Scientist: The target is a C2 domain-containing protein from an IRL clade legume, possibly just one domain: MTRNGELKISLITARGFHNNDFIKDVNPYVIVKYTWAQTKVSRVSYAPTVYGTDPWWNDIFYFDTTNNCINVLQMKLYENATHKLIGIADIPLDSVFFVDSVPETDYQIFNDHGVYVGDIYVALAFTPHQED

The starting binder is a nanobody, numbered sequentially along its chain: QVKLQQSGGGLVQPGGSLRLSCAASESLFDFKRVGWYRQAPGNQRELVATIAGSDGTNYADSVKGRFTISRDNAKNTVYLQMNNLEPGDTAVYYCNLLDVWGDDEPEEYWGQGTQVTVSS

Structure prediction before any mutation:
Amino acid sequence: MTRNGELKISLITARGFHNNDFIKDVNPYVIVKYTWAQTKVSRVSYAPTVYGTDPWWNDIFYFDTTNNCINVLQMKLYENATHKLIGIADIPLDSVFFVDSVPETDYQIFNDHGVYVGDIYVALAFTPHQED
Amino acid sequence: QVKLQQSGGGLVQPGGSLRLSCAASESLFDFKRVGWYRQAPGNQRELVATIAGSDGTNYADSVKGRFTISRDNAKNTVYLQMNNLEPGDTAVYYCNLLDVWGDDEPEEYWGQGTQVTVSS
């Protein structure tokens, strides 16, 4: 069940990538898609240290949910240097529409062959536009 | 197809300042990330700064505190303010735009490049 309002997406970090030689040494960015018309791009991630810590964004996205039935947010992760797809995470929105806030939660990332490649950490918040 | 027109650059003494500009032929919406890369002779092109539609920024460690990326959506223009320039900042600077509209794969566009030379 969807609601009309403002959806806030906090993209925090991803983990598990350094266990995958294919993805090693990338600074990924994320394409965040709510609807075909509401698609946004994150900042390029950076590692806090030279020794290959997990990517870190601390980026925030706002979407207008008015007159939309979308209950899954799509996050596509790309290598910044090559723009090669790393993987996709689907973020269910049912909980945030019910309780208005979902704390930082890990969501699995799968590549284009359906193989698990890591986890993305996202928090969700929802603010209704008007009185019910 | 997005076209990017760069301006600014030139020769400056160490400690000096320059402002690079990059005008886009299309509006800078939330589904477009803009930024600056640079390439010195014999080196790979490296990220300098980006600003996303969320206004989230990223800077290379070597330029943090000295460079500031900004955009003016009314003018479809992105800027790189470069302060306290060092000889190591000498490079060709490229404006970059990443367009992520719809279900298509990301599309990347580059400006023509602008030489920045910090006299040593």
């Amino acid at each position: 069940m969807t609601r009309n309002g403002e959806l806030k997406i906090s993209l925090i970090t991803a983990r598990g990538f350094h266990n995958n030689d294919f993805i090693k040494d990338v600074n990924p960015y994320v394409i965040v898609k709510y609807t075909w018309a509401q698609t946004k791009v994150s900042r390029v991630s950076y590692a806090p240290t030279v020794y290959g810590t997990d990517p870190w964004w601390n980026d925030i996205f706002y979407f207008d949910t008015t007159n939309n039935c979308i209950n899954v947010l799509q996050m596509k992760l790309y290598e910044n240097a090559t723009h090669k797809l790393i993987g996709i995470a689907d973020i269910p929105l049912d909980s945030v529409f019910f309780v208005d806030s979902v704390p930082e939660t890990d969501y699995q990332i799968f590549n284009d062959h359906g193989v698990y490649v890591g986890d993305i950490y996202v928090a969700l918040a929802f603010t209704p536009h008007q009185e019910d | 197809q997005v076209k990017l027109q760069q301006s600014g650059g030139g020769l400056v003494q160490p400690g000096g300042s320059l402002r690079l500009s990059c005008a886009a032929s299309e509006s800078l919406f939330d589904f477009k990330r803009v930024g600056w890369y640079r390439q010195a002779p014999g080196n790979q092109r490296e990220l300098v700064a980006t600003i996303a539609g969320s206004d989230g920024t990223n800077y290379a460690d070597s330029v943090k505190g000295r460079f500031t990326i900004s955009r003016d959506n009314a003018k479809n223009t992105v800027y790189l303010q470069m302060n306290n320039l060092e000889p190591g900042d000498t490079a060709v600077y490229y404006c970059n735009l990443l367009d992520v509209w719809g279900d298509d794969e990301p599309e990347e566009y580059w400006g023509q490049g602008t030489q920045v030379t910090v006299s040593s």

How does it sit?

Colleague: Every structure and binding verdict here is computed, with no experiment behind it. The nanobody covers target strands and neighbouring loops. In CDR1, D30 pairs with target K40, and R33 reaches target V41, V44 and N80. CDR2 follows target S42 to Y46. In CDR3, L98, V100 and P106 cover a hydrophobic patch of target Y29, I31, V41 and Y78.

Scientist: That is our working design, and all swaps are in the nanobody. Take T to I at position 50, S to D at 54 and P to A at 106. Gain, loss or no change?

Colleague: A large predicted loss, with no reliable pose. S54 hydrogen-bonds to target D59, which could repel an aspartate, and alanine offers target I31 and Y78 less surface than proline.

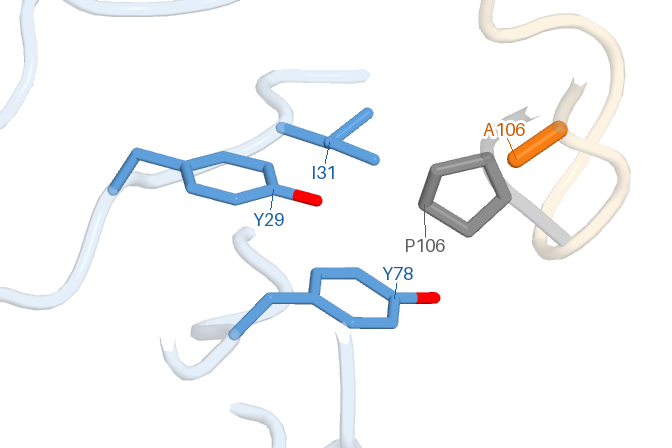
P to A at 106, overlaid on the earlier pose near target Y29, I31 and Y78, with old side chains gray, new orange and target blue. Throughout, dashed lines are the polar contacts of just the one model drawn; the discussion ignores those that don't recur across predictions.

Scientist: Sort D to A at 30, W to M at 101 and P to L at 106: stronger, weaker or unchanged?

Colleague: Weaker, as modelled. Leucine keeps proline's contacts, but the salt bridge to target K40 goes, as does tryptophan's packing on target W36 and A37. A new bridge from binder D104 to target K76 apparently cannot compensate.

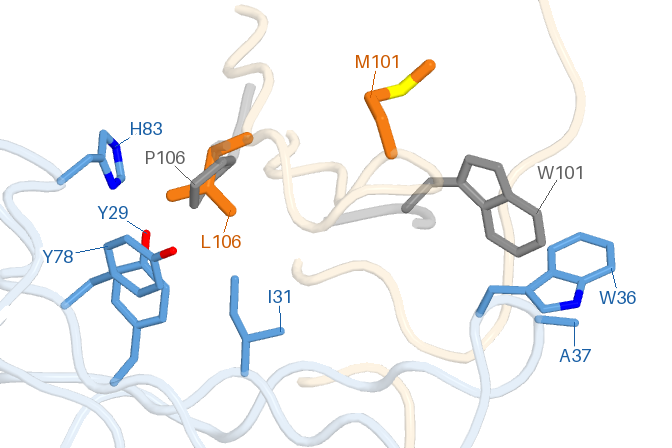
The swaps at 101 and 106, with target I31, W36, A37 and Y78.

Scientist: With R to Y at 33, G to F at 102 and P to I at 106, would binding stay the same?

Colleague: No, it is predicted to fall sharply. The pose becomes uncertain. Tyrosine may fit poorly where flexible arginine reaches target N80, and phenylalanine could crowd target W36.

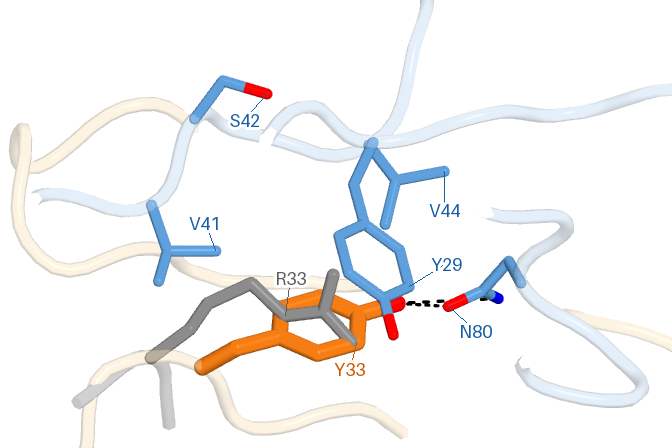
R to Y at 33, with target V41, V44 and N80.

Scientist: Gain, loss or no change from F to L at 31 and S to N at 54?

Colleague: Essentially no predicted change. Both residues at 31 only graze the target. Asparagine keeps serine's hydrogen bond to target D59 and trades packing on F61 for a bond to I60's backbone. We keep the starting design.

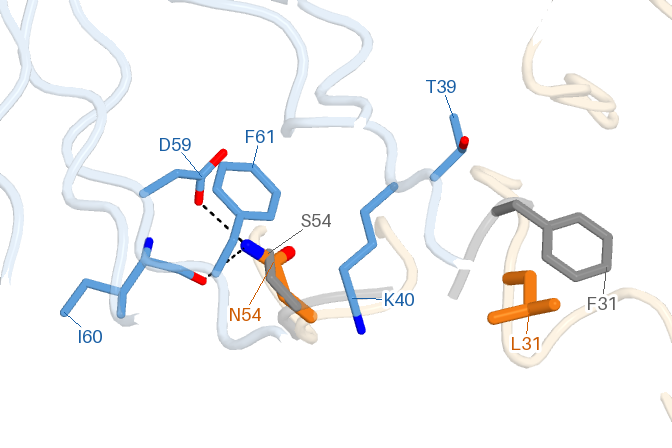
The swaps at 31 and 54, with target K40, D59, I60 and F61.

Scientist: Where do D to Q at 30 and E to H at 108 belong?

Colleague: Among much weaker binders, the prediction says, with no dependable placement. Both remove acids, one paired with target K40, the other hydrogen-bonded to target H83. Either could matter.

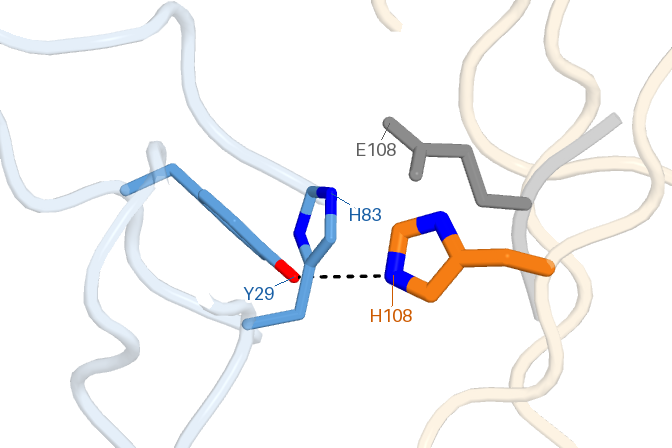
E to H at 108, with target Y29 and H83.

Scientist: Would binding hold with F to Y at 31, R to G at 33 and G to Q at 56?

Colleague: No, a steep drop is expected, and the docking is unclear. Glycine leaves no side chain against target V41 and V44, a plausible cause, though the other swaps may contribute.

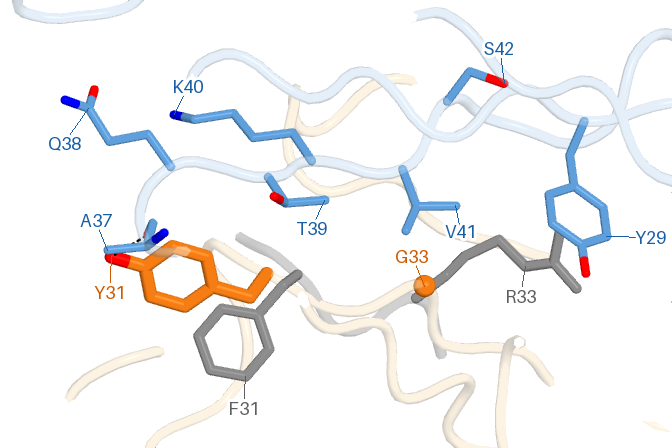
The swaps at 31 and 33, with target Y29, K40 and V41.

Scientist: Gain, loss or no change from R to E at 33 and V to W at 100?

Colleague: A heavy computed loss, without a settled pose. Glutamate reverses the charge at 33, and tryptophan may be too large for valine's place against target I31 and V41.

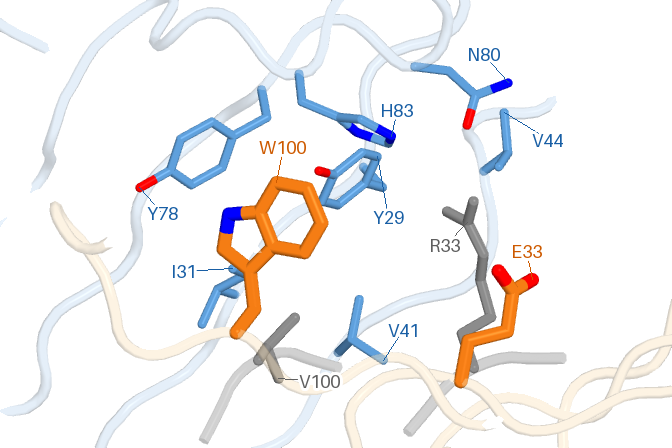
The swaps at 33 and 100, with target I31, V41, V44 and N80.

Scientist: How would you sort D to S at 30, A to D at 52 and G to S at 56?

Colleague: Far weaker in the model, which cannot place this variant securely. Serine cannot form the salt bridge to target K40, and aspartate puts charge where alanine rests against target S42.

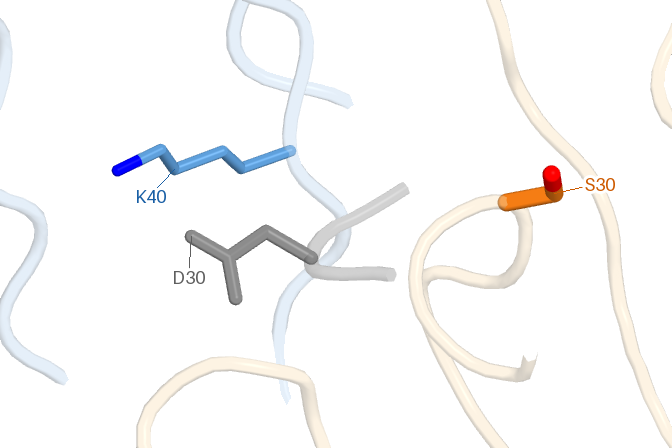
D to S at 30, overlaid on the earlier pose beside target K40.

Scientist: Would R to I at 33, T to I at 57 and L to F at 98 leave binding unchanged?

Colleague: No, predicted binding falls steeply, leaving the pose in doubt. Isoleucine lacks arginine's reach, and phenylalanine may crowd target Y29 and H83, where leucine fits.

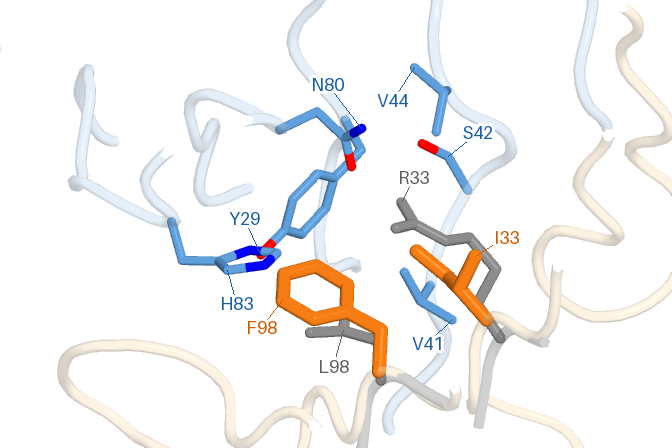
The swaps at 33 and 98, overlaid on the earlier pose near target Y29, V44 and H83.

Scientist: And T to D at 57, L to F at 98 and W to Y at 101: gain, loss or neither?

Colleague: A large predicted loss, again without a trustworthy pose. Phenylalanine at 98 recurs, suggesting limited room, but so does a change to T57, near target R43 and Y46. Neither is isolated.

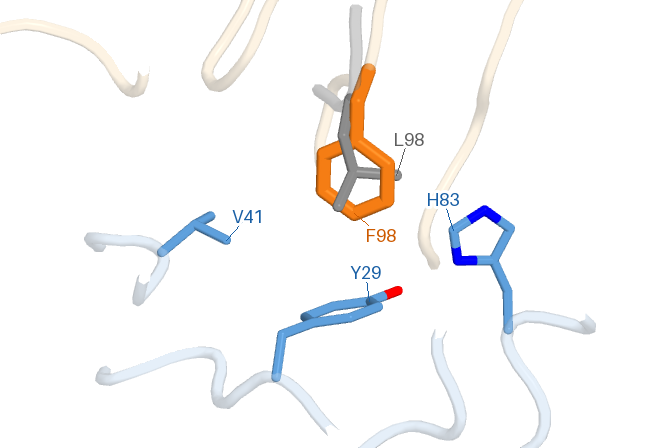
L to F at 98, with target Y29, V41 and H83.

Scientist: Stronger, weaker or unchanged with W to R at 101 and D to G at 104?

Colleague: Stronger, by prediction, and this becomes the working design. The contacts don't explain it: arginine only brushes target W36, where tryptophan packs, and neither residue at 104 holds a steady contact. Glycine might let CDR3 bend more easily.

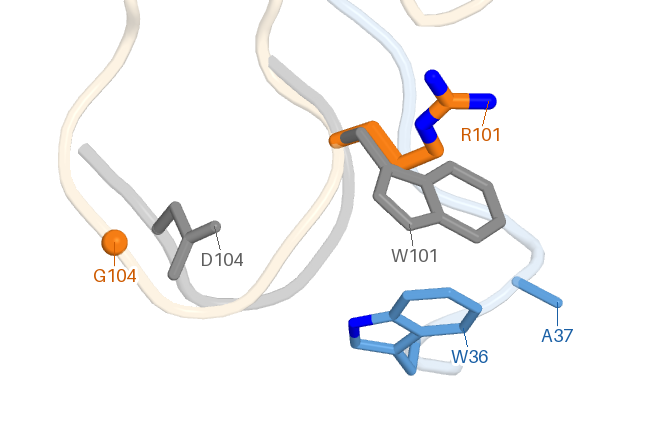
The swaps at 101 and 104, with target W36 and A37.

Scientist: From there, would binding stay level with G to D at 56, N to V at 58 and G to I at 102?

Colleague: No, it drops a long way in the model. Aspartate sits near target D59, probably repelling it. Valine touches target R43 but loses asparagine's bond to the V44 backbone. Isoleucine packs against target W36, yet binder D30, A52 and S54 all lose contacts.

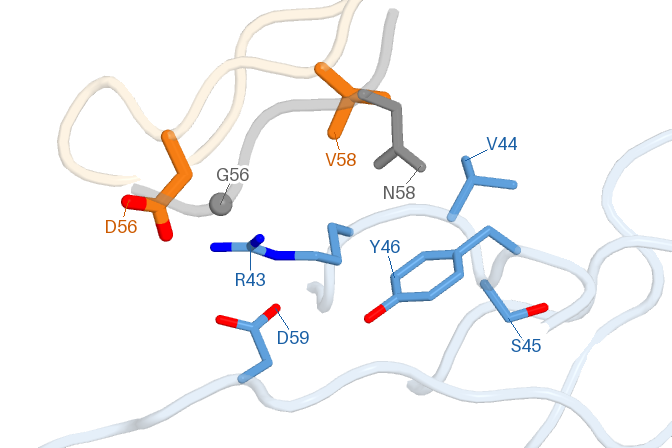
The swaps at 56 and 58, with target R43, V44 and D59.

Scientist: Gain, loss or no change from R to M at 33, A to T at 52 and G to N at 56?

Colleague: A predicted gain, and all are carried forward. Methionine gives up the bond to target N80 but lies against Y29 and V44, plausibly suiting them as a flexible, unbranched hydrophobe. Threonine meets target V41 instead of S42. Asparagine hydrogen-bonds to target D59, while binder S54 lets go. The credit cannot be divided.

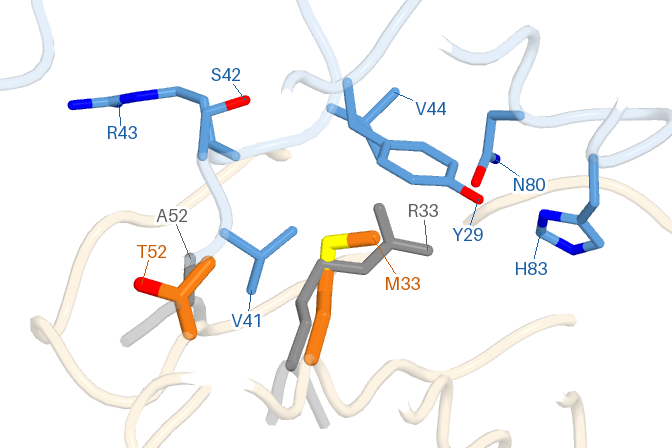
The swaps at 33 and 52, with target Y29, V41, S42 and V44.

Scientist: Which bin for N to G at 56 and N to S at 58?

Colleague: About unchanged, as computed, so the working design stays. Glycine loses the bond to target D59, suggesting it is dispensable. Serine still bonds to target V44's backbone, though no longer to S45's.

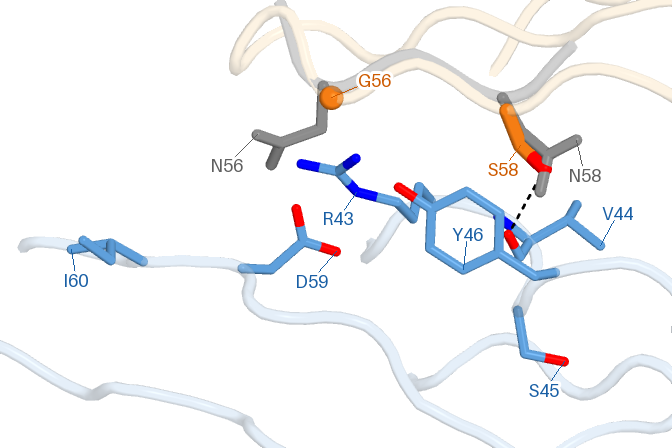
The swaps at 56 and 58, with target V44, S45 and D59.

Scientist: If F to N at 31 were the only difference, would binding remain the same?

Colleague: No, it is predicted to increase, and we keep the swap. Asparagine, like phenylalanine, merely skims target T39 and V41. The new contacts are in CDR3: the G102 and G104 backbones bond to target K33 and Y78, and E105 pairs with target K76. Binder T52 leaves target V41. The effect seems indirect, perhaps through loops resettling.

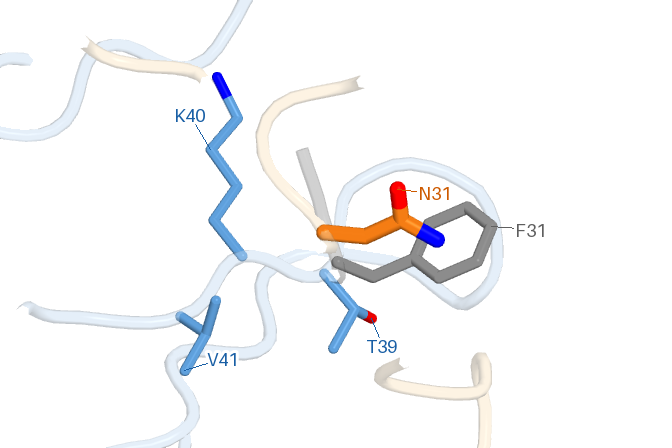
F to N at 31, with target T39, K40 and V41.

Scientist: Gain, loss or no change from N to T at 31, T to D at 52 and G to P at 102?

Colleague: A large modelled loss, with no convincing pose. Proline lacks a backbone NH and restricts the loop, possibly disrupting the bond to target K33. Aspartate at 52 is also suspect, despite target R43 nearby.

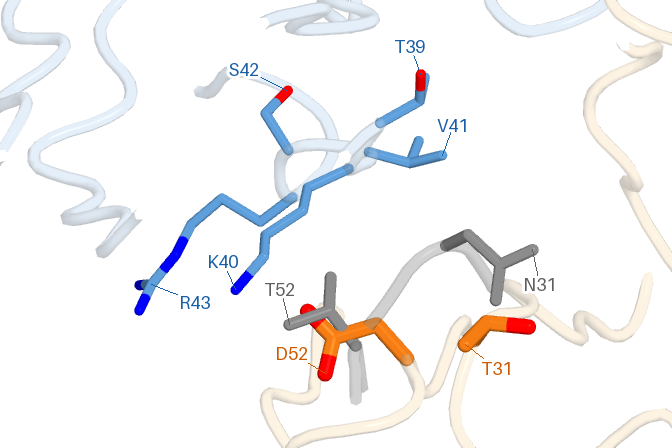
The swaps at 31 and 52, with target K40, V41 and R43.

Scientist: How do G to Q at 104 and E to V at 105 sort?

Colleague: Weaker, as predicted. The backbone bonds to target Y78 and K33 vanish, and valine cannot pair with target K76. Binder D103 forms a salt bridge with target K33, apparently not enough.

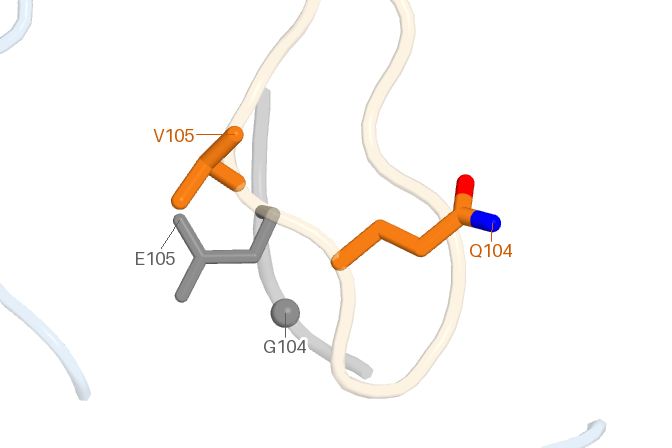
The swaps at 104 and 105, with the old binder overlaid on the new pose and no target residue close enough to draw.

Scientist: Would binding stay the same with only P to D at 106?

Colleague: No, expected binding plunges and the pose is unresolved. Proline rests against target I31 and Y78, so aspartate probably brings charge into a hydrophobic spot and may loosen the loop.

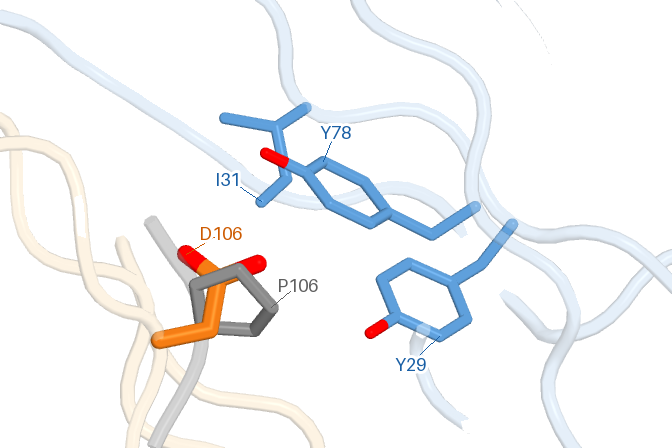
P to D at 106, overlaid on the earlier pose near target Y29, I31 and Y78.

Scientist: Which design is best overall?

Colleague: The working design with N31, M33, T52, N56, R101 and G104. Its predicted interface is confident and far better than the starting one: QVKLQQSGGGLVQPGGSLRLSCAASESLFDNKMVGWYRQAPGNQRELVATITGSDNTNYADSVKGRFTISRDNAKNTVYLQMNNLEPGDTAVYYCNLLDVRGDGEPEEYWGQGTQVTVSS

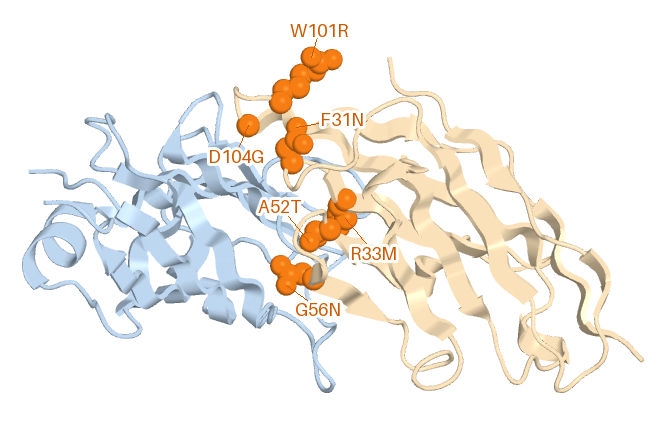
The final complex, target pale blue and binder pale orange, with changed side chains as orange spheres.

Scientist: What does this target want from a binder?

Colleague: The predictions favor modestly sized hydrophobic residues over target Y29, I31, V41, V44 and Y78: binder M33, L98, V100 and P106. Around them, they favor acids at 30, 105 and 108, facing target K40, K76 and H83, and asparagine or serine at 58 for the V44 backbone. Glycines at 102 and 104 appear to help CDR3 bond to target K33 and Y78, and asparagine beats phenylalanine at 31.

They disfavor aspartate at 106. More tentatively, since these swaps come in groups, avoid aspartate at 52 or facing target D59 from 54 or 56, aromatics at 33, 98 and 100, and bulk or proline at 102.